# Tuning an antibody Fv against a barstar domain protein

The target was a barstar (barnase inhibitor) domain-containing protein from Cyanobacteriota.

Target sequence: MEQITAQPGTKVFYLDGKKINSKQTFLKQAAEAMEIPTYFGANWDAFDECITDLTWCPAQRYVILYNHADIFAQAEPTQYQIALDILNSAKEYWEANHIPLKFLVINK

Starting Fv, with its heavy chain (HC) and light chain (LC) each numbered sequentially: VH: QITLKESGPTLVKPTQTLTLTCTFSGFSLSTRRLYFSWIRQPPGKALEWLALIFDNDQKFNNPSLKSRLTVTKDTSKNQVVLTMTNMDPVDTATYYCARLNANLYFDYWGQGTLVTVSS VL: DIQMTQSPSSLSTSVGDRVTITCRASQGVSNDVAWYQQKPGKAPKLLIYEASNLQSGVASRFSGSGSGTDFTFTISSLQPEDVATYFCQQSKYDPLTFGQGTKLEIK

Structure prediction before any mutation:
């Protein structure tokens, strides 16, 4: 974790899971962490589009750190699975474009 | 043109296992962000969601039926299959397959198949 | 489970009239509500998503509003082809649940 976040050209997004217990709070925290422009529609399709765009915060690599993710997972398990699906697909998207993206879930 | 079609038996005896197949055309089951579900509607009653299968094969079953339901995908045949054990007359319903987007709204439905459970 | 309670259960009105159907969730579901139309012998069709967004290809006379627990579906000017049963659905909580339906008929 610390080694990749310290590399030059790395953009780190922190998702504080203590503030995330729903689709709505996840999208709010993600928009704040990623500085998503005001046109963000605050739904899963909009988030998917934004996480595979990121032209407003270009980087050589991206790291998403998500602590206490169990809170969202227990409260809205189906919505949590959609969030994971989008984050995992974003990792594959960026790797295909030669920009590493890591998504790290920290349940502590 | 996107279509979904349910197929399987229309009459099942109590305690038997129901197997329904949904065949998709106009798109591939390997398409990302498209999820699949089974929904039923007993005669004159509300729609009841049965199960959901994600593009990564993660599954969610309605808790009231969870031990009776199995949903699988066969991407090579463009099919999603529902298996429901220990059928009872109260399970008589029209069974629909449906496609969902990532926001969990059902944008395409099959025409439905009526399954009657009786001796 | 989240109960979605629709009102009225049936409605008979005239072509050109404004139609209003309500849906109440047993607890808050944000804007995670959709509305469907089901004509006799046909599969449901998605009309409205996220409480107020019109699905592509759906006539502009259909609209939706609401947030939290109280949701409204409106047909601004009823047409003969709008005879159907209408359902709300919440997608915030597992299991996904539907309203009992409102049967719309023309006098």
């Amino acid at each position: 974790m610390e080694q990749i976040t310290a590399q030059p050209g790395t953009k780190v997004f922190y998702l504080d899971g203590k503030k995330i217990n729903s689709k709505q709070t996840f999208l709010k925290q993600a928009a704040e962490a990623m500085e998503i422009p005001t046109y963000f529609g605050a739904n899963w399709d909009a988030f998917d589009e934004c996480i595979t765009d990121l032209t407003w915060c270009p980087a050589q690599r991206y790291v998403i750190l998500y602590n206490h993710a169990d809170i969202f997972a227990q409260a809205e398990p189906t919505q949590y699975q959609i969030a994971l699906d989008i984050l995992n697909s974003a990792k594959e998207y960026w790797e295909a474009n030669h920009i590493p993206l890591k998504f790290l879930v920290i349940n502590k | 043109q996107i279509t979904l079609k349910e197929s399987g038996p229309t009459l099942v005896k109590p305690t038997q296992t129901l197997t329904l197949t949904c065949t998709f055309s106009g798109f591939s089951l390997s398409t990302r962000r498209l999820y699949f579900s089974w929904i039923r509607q007993p005669p004159g009653k509300a729609l009841e969601w049965l199960a959901l299968i994600f593009d990564n094969d993660q599954k969610f079953n309605n808790p009231s039926l969870k031990s009776r339901l199995t949903v699988t995908k066969d991407t090579s045949k463009n099919q999603v299959v529902l298996t429901m054990t220990n059928m009872d007359p109260v399970d008589t319903a029209t069974y629909y397959c449906a496609r969902l987007n990532a926001n969990l709204y059902f944008d395409y439905w099959g025409q439905g198949t009526l399954v009657t459970v009786s001796s | 489970d989240i109960q979605m309670t629709q009102s009225p259960s049936s409605l008979s009105t005239s072509v050109g009239d404004r139609v209003t159907i309500t849906c109440r969730a047993s607890q808050g579901v944000s804007n995670d509500v959709a509305w469907y139309q089901q004509k006799p012998g046909k599969a449901p069709k998605l009309l409205i998503y996220e409480a107020s967004n019109l699905q592509s290809g759906v006539a502009s006379r259909f609209s939706g509003s609401g947030s939290g627990t109280d949701f409204t579906f409106t047909i601004s000017s009823l047409q003969p082809e709008d005879v159907a049963t209408y359902f709300c659905q919440q997608s915030k909580y597992d299991p996904l649940t539907f309203g009992q339906g409102t049967k719309l008929e023309i006098k």

Every structure and binding outcome here came from computation, and none was measured.

## Mutant 1: HC p.Arg32Glu + HC p.Phe54Ile

In the starting design, our first reference, HC Arg32 formed a salt bridge with target Glu92, and HC Phe54 rested against target Thr78, Gln81 and Ile82. For this variant, we expected weaker binding than the reference's. The complex could not be modelled reliably. Placing an acid near target Glu92 may have hurt, but neither substitution could be singled out.

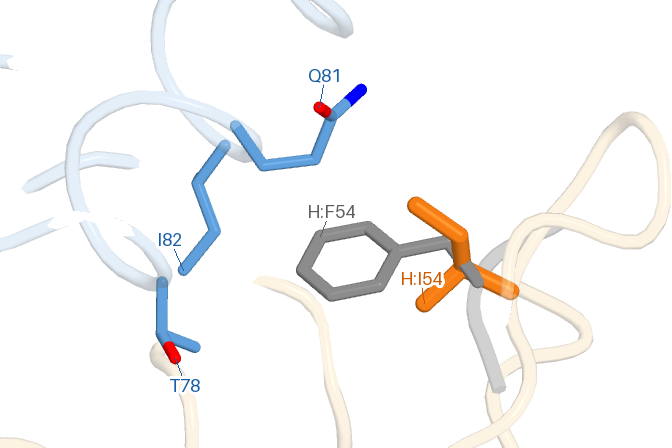
HC p.Phe54Ile overlaid on the reference pose near target Thr78, Gln81 and Ile82, with the old side chain gray, the new one orange and target residues blue. The close-ups each come from a single predicted structure, whose polar contacts are dashed; the discussion ignores those that don't recur across predictions.

## Mutant 2: HC p.Tyr35His + HC p.Asn103Asp

HC Tyr35 touched target Ile82 and hydrogen-bonded to Asp85, while HC Asn103 hydrogen-bonded to the target's Asp45 and Trp44 backbone. Our calculations indicated that the pair disfavored complex formation, so it was dropped. No trustworthy binding arrangement emerged to show which substitution was responsible.

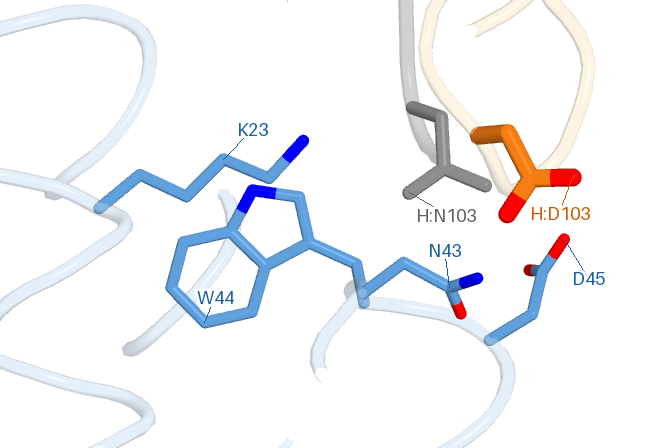
HC p.Asn103Asp overlaid on the reference pose near target Lys23, Asn43, Trp44 and Asp45.

## Mutant 3: HC p.Ala102Leu

HC Ala102, in CDR-H3, only grazed target Trp44, Asp45 and Ile82. Versus the reference, the leucine variant was predicted to be the stronger binder, and it became the new reference. Leucine settled against target Trp44, Asp48, Ile82 and Ile86. Covering this largely hydrophobic patch probably outweighed two packing contacts lost elsewhere.

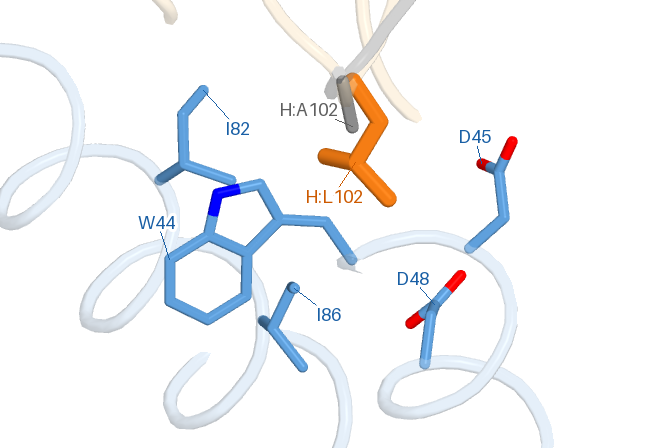
HC p.Ala102Leu with target Trp44, Asp45, Asp48, Ile82 and Ile86.

## Mutant 4: HC p.Asn103Asp + LC p.Tyr93Asn

HC Asn103 still hydrogen-bonded to target Trp44 and Asp45, while LC Tyr93, in CDR-L3, scarcely reached target Ala75 and Glu76. Introduced into this binder, the pair was a large improvement in predicted binding, and both were carried forward.

HC Asp103 formed a salt bridge with target Lys23, touched Asn43 and Trp44, and hydrogen-bonded to the backbone of Trp44 and Asp45. LC Asn93 bonded to the backbone of target Ala75 and leaned on Glu76. Either substitution could have driven the gain. The aspartate's fit suggested that mutant 2 had suffered from its histidine, or from lacking HC Leu102.

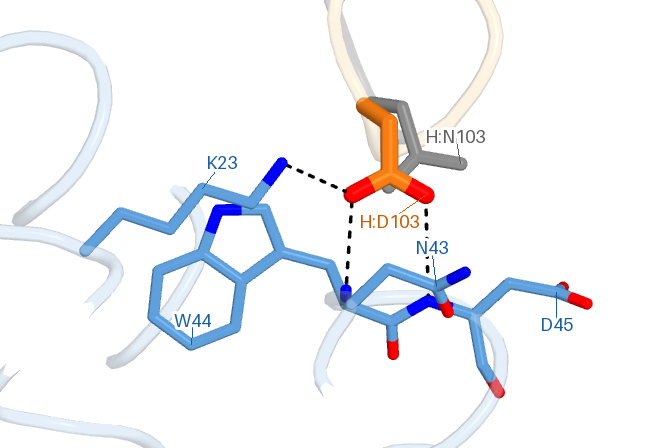
HC p.Asn103Asp with target Lys23, Asn43, Trp44 and Asp45.

## Mutant 5: HC p.Asp103Val + LC p.Lys92Thr

HC Asp103 held the network just described. LC Lys92 paired with target Glu76 and hydrogen-bonded to Gln24 and, through its own backbone, Gln79. We expected this variant to bind far more weakly than the reference. No dependable model of the complex was obtained, but removing two salt bridges at once was a plausible cause.

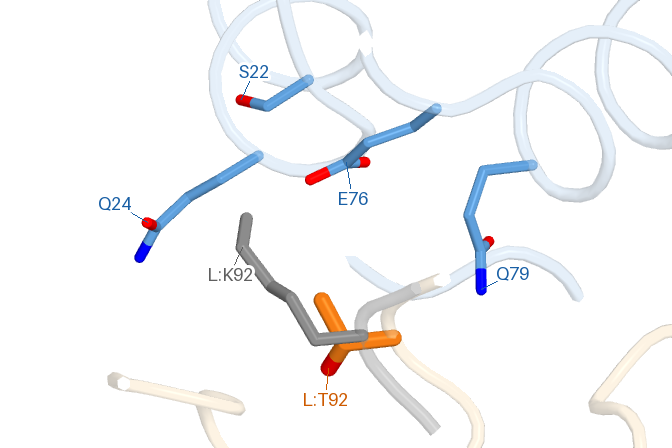
LC p.Lys92Thr with target Ser22, Gln24, Glu76 and Gln79.

## Mutant 6: HC p.Phe54Met

HC Phe54, in CDR-H2, lay against target Thr78, Gln81, Ile82 and Asp85. Our calculations indicated that methionine favored complex formation, and it joined the reference. It kept all those partners except target Thr78, which gained a hydrogen bond from LC Asp94, while HC Tyr35 regained a lost contact with target Ile82. A flexible side chain may have let the antibody sit better along this helix.

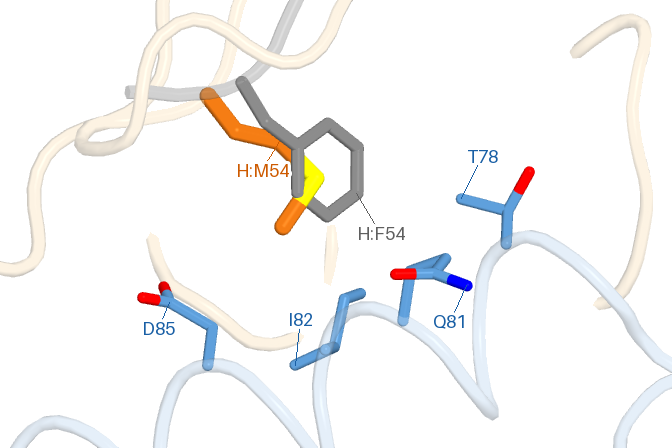
HC p.Phe54Met with target Thr78, Gln81, Ile82 and Asp85.

## Mutant 7: HC p.Leu102Phe

HC Leu102 now contacted target Trp44, Asp48 and Ile86. Versus the reference, the phenylalanine variant was modelled as the weaker binder, so leucine stayed. The ring kept those partners and added target Asp45 and Ile82, so contacts alone did not explain the result. Perhaps a rigid ring fitted the patch less comfortably.

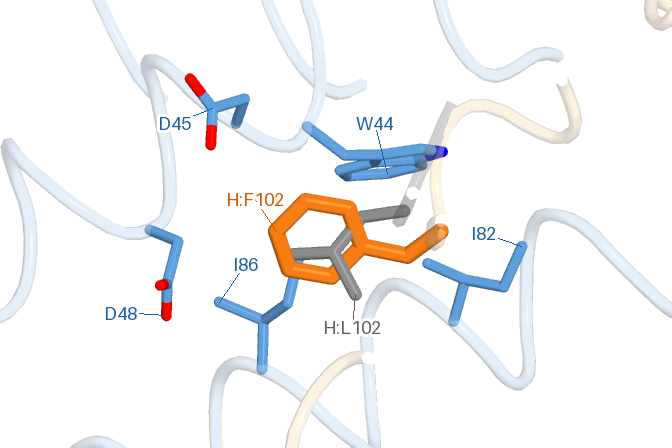
HC p.Leu102Phe with target Trp44, Asp45, Asp48, Ile82 and Ile86.

## Mutant 8: LC p.Ser30Thr

LC Ser30, in CDR-L1, touched target Gln24. Introduced here, threonine was a neutral change for predicted binding and was not kept. It added a hydrogen bond to the same glutamine, which may have been worth little more than the bonds to water it replaced.

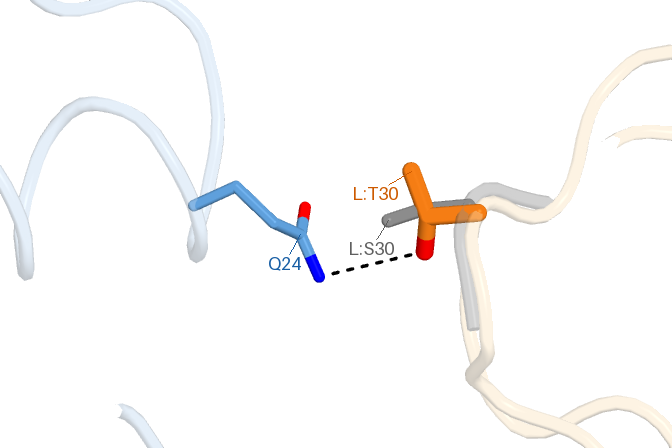
LC p.Ser30Thr with target Gln24.

## Mutant 9: HC p.Gln58Thr

HC Gln58, in CDR-H2, lay against target Gln81 and hydrogen-bonded to it. For the threonine variant, we expected binding on par with the reference, which stayed unchanged. Threonine kept the packing but lost the hydrogen bond, suggesting that this bond contributed little.

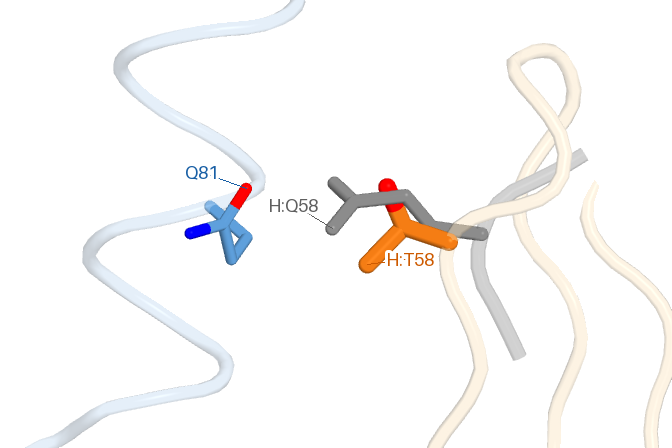
HC p.Gln58Thr with target Gln81.

## Mutant 10: HC p.Tyr35Phe + HC p.Leu102Tyr

HC Tyr35 touched target Ile82 and hydrogen-bonded to Asp85, while HC Leu102 covered target Trp44, Asp48 and Ile86. Our calculations indicated that the pair disfavored complex formation, and it was set aside. HC Phe35 kept its packing but had no hydroxyl for the hydrogen bond. HC Tyr102 retained leucine's partners and added target Ile82. The missing bond, the bulky ring (as in mutant 7) or both could have been responsible.

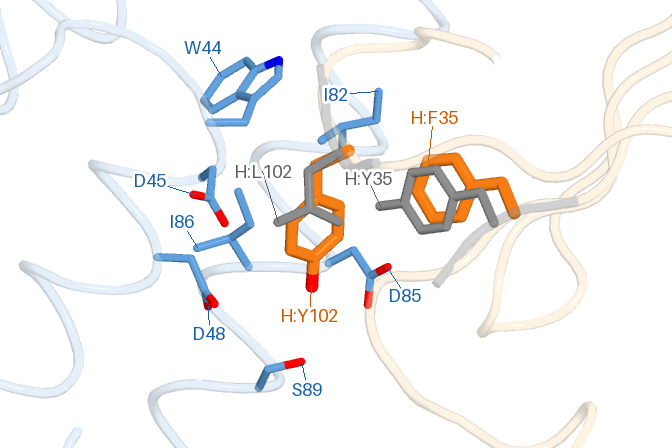
HC p.Tyr35Phe + HC p.Leu102Tyr with target Trp44, Asp45, Asp48, Ile82, Asp85, Ile86 and Ser89.

## Mutant 11: HC p.Asp55Asn + LC p.Asp94Asn

HC Asp55 sat near another negative charge, target Asp85, and LC Asp94 hydrogen-bonded to target Thr78. The variant was predicted to be an equally good binder, so the reference stood. Both asparagines made only marginal contact with those partners. Relief from repulsion may have offset the lost hydrogen bond, or neither mattered much.

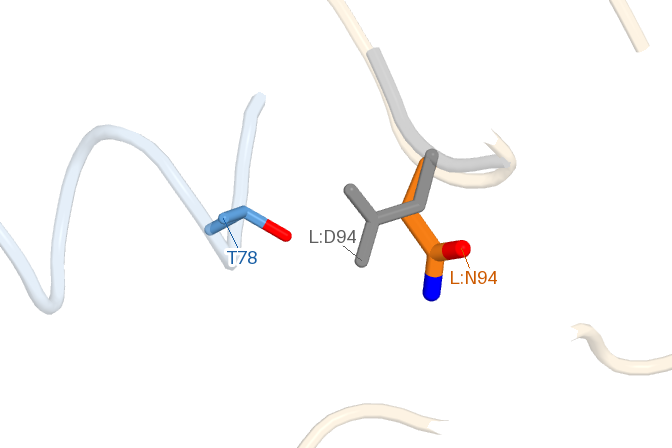
LC p.Asp94Asn with target Thr78.

## Mutant 12: HC p.Gln58Ser + LC p.Ser30Arg

HC Gln58 packed against and hydrogen-bonded to target Gln81, and LC Ser30 touched target Gln24. Together, the substitutions were a neutral change for computed binding and were not retained. HC Ser58 kept only the hydrogen bond, while LC Arg30 added a salt bridge with target Glu76. Losses elsewhere, including LC Asp32's bond to target Gln24, may have cancelled any gain.

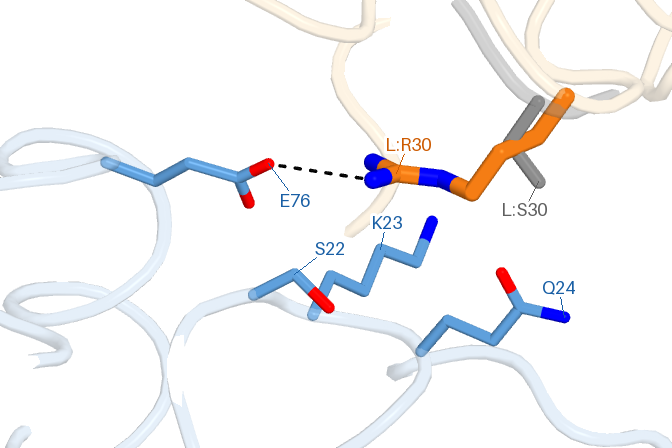
LC p.Ser30Arg with target Ser22, Lys23, Gln24 and Glu76.

## Mutant 13: LC p.Asp32Lys

LC Asp32, in CDR-L1, formed a salt bridge with target Lys23 and a hydrogen bond with Gln24. For the lysine variant, we expected far weaker binding than the reference's. Both interactions vanished, and the new positive charge sat close to target Lys23. Turning attraction into repulsion likely explained much of the drop.

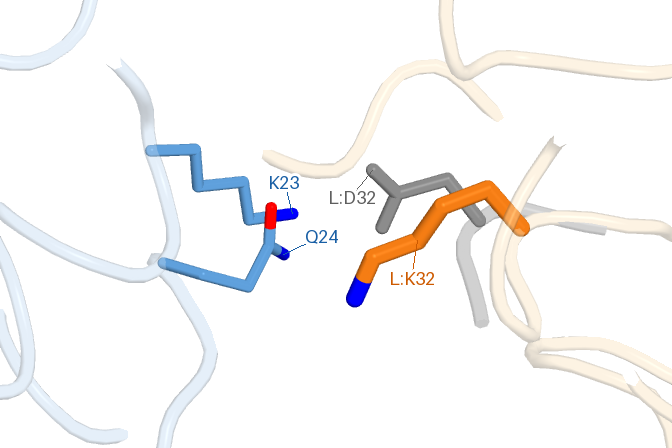
LC p.Asp32Lys with target Lys23 and Gln24.

## Mutant 14: LC p.Ser30Arg

LC Ser30, resting against target Gln24, was this time changed to arginine alone. Our calculations indicated that this was neutral toward complex formation, and serine stayed. Arginine again paired with target Glu76, but LC Asp32 and LC Lys92 both lost their hydrogen bonds to target Gln24, apparently an even trade.

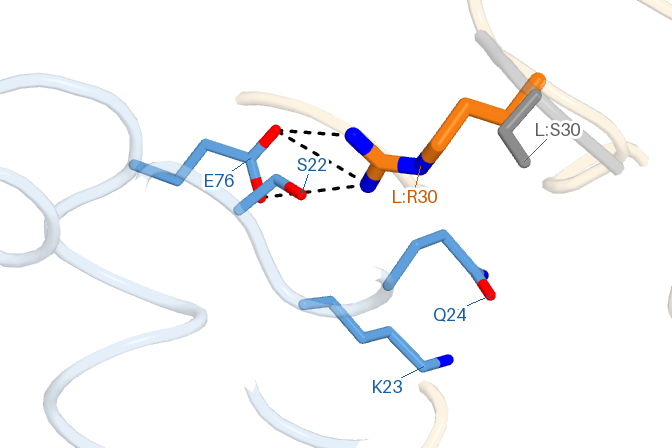
LC p.Ser30Arg with target Ser22, Lys23, Gln24 and Glu76.

## Mutant 15: HC p.Asn56Arg

HC Asn56, in CDR-H2, only brushed target Asp85. Versus the reference, the arginine variant was predicted to bind equally well, and it was not adopted. Arginine formed salt bridges with target Asp85 and Glu92, touched Asn88 and hydrogen-bonded to Ser89. These contacts did not explain the flat result, though desolvating and immobilizing a long charged side chain may have consumed the benefit.

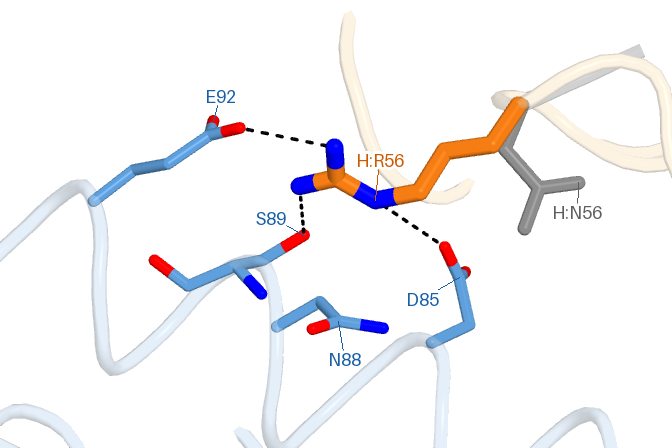
HC p.Asn56Arg with target Asp85, Asn88, Ser89 and Glu92.

## What this target wants from a binder

The best design was mutant 6, carrying HC p.Phe54Met + HC p.Ala102Leu + HC p.Asn103Asp + LC p.Tyr93Asn. Its complex was modelled with confidence, and its predicted binding was far better than the starting design's.

Final sequence: VH: QITLKESGPTLVKPTQTLTLTCTFSGFSLSTRRLYFSWIRQPPGKALEWLALIMDNDQKFNNPSLKSRLTVTKDTSKNQVVLTMTNMDPVDTATYYCARLNLDLYFDYWGQGTLVTVSS VL: DIQMTQSPSSLSTSVGDRVTITCRASQGVSNDVAWYQQKPGKAPKLLIYEASNLQSGVASRFSGSGSGTDFTFTISSLQPEDVATYFCQQSKNDPLTFGQGTKLEIK

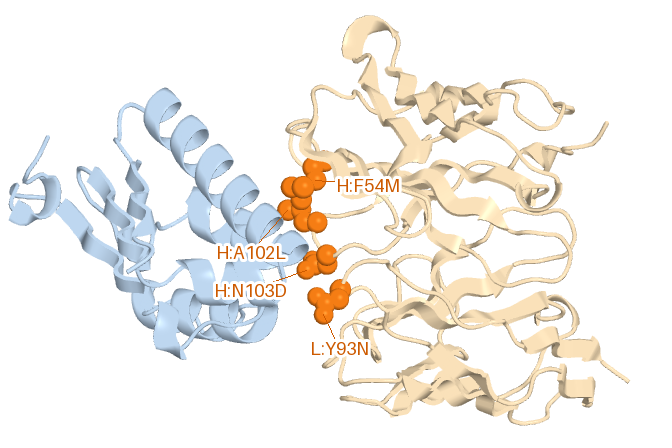
The final complex, with the target pale blue, the binder pale orange and the substituted side chains as orange spheres.

The predictions favored medium-sized, nonaromatic hydrophobic side chains at two positions: leucine at HC 102, against target Trp44 and Ile86, and methionine at HC 54, against target Gln81 and Ile82. They also favored acids facing target Lys23, most clearly LC Asp32 and probably HC Asp103, whose gain came together with LC Asn93.

Paired substitutions gave less direct support for keeping LC Lys92 opposite target Glu76 and the HC Tyr35 hydroxyl on target Asp85. HC Arg33 retained a salt bridge with target Asp48 but was never varied.

The predictions argued against a positive charge at LC 32, an aromatic ring at HC 102, and removing the charges at HC 103 and LC 92 together. LC 30, HC 56 and HC 58 tolerated the substitutions tried, and extra hydrogen bonds or salt bridges at the first two brought no clear gain in predicted binding.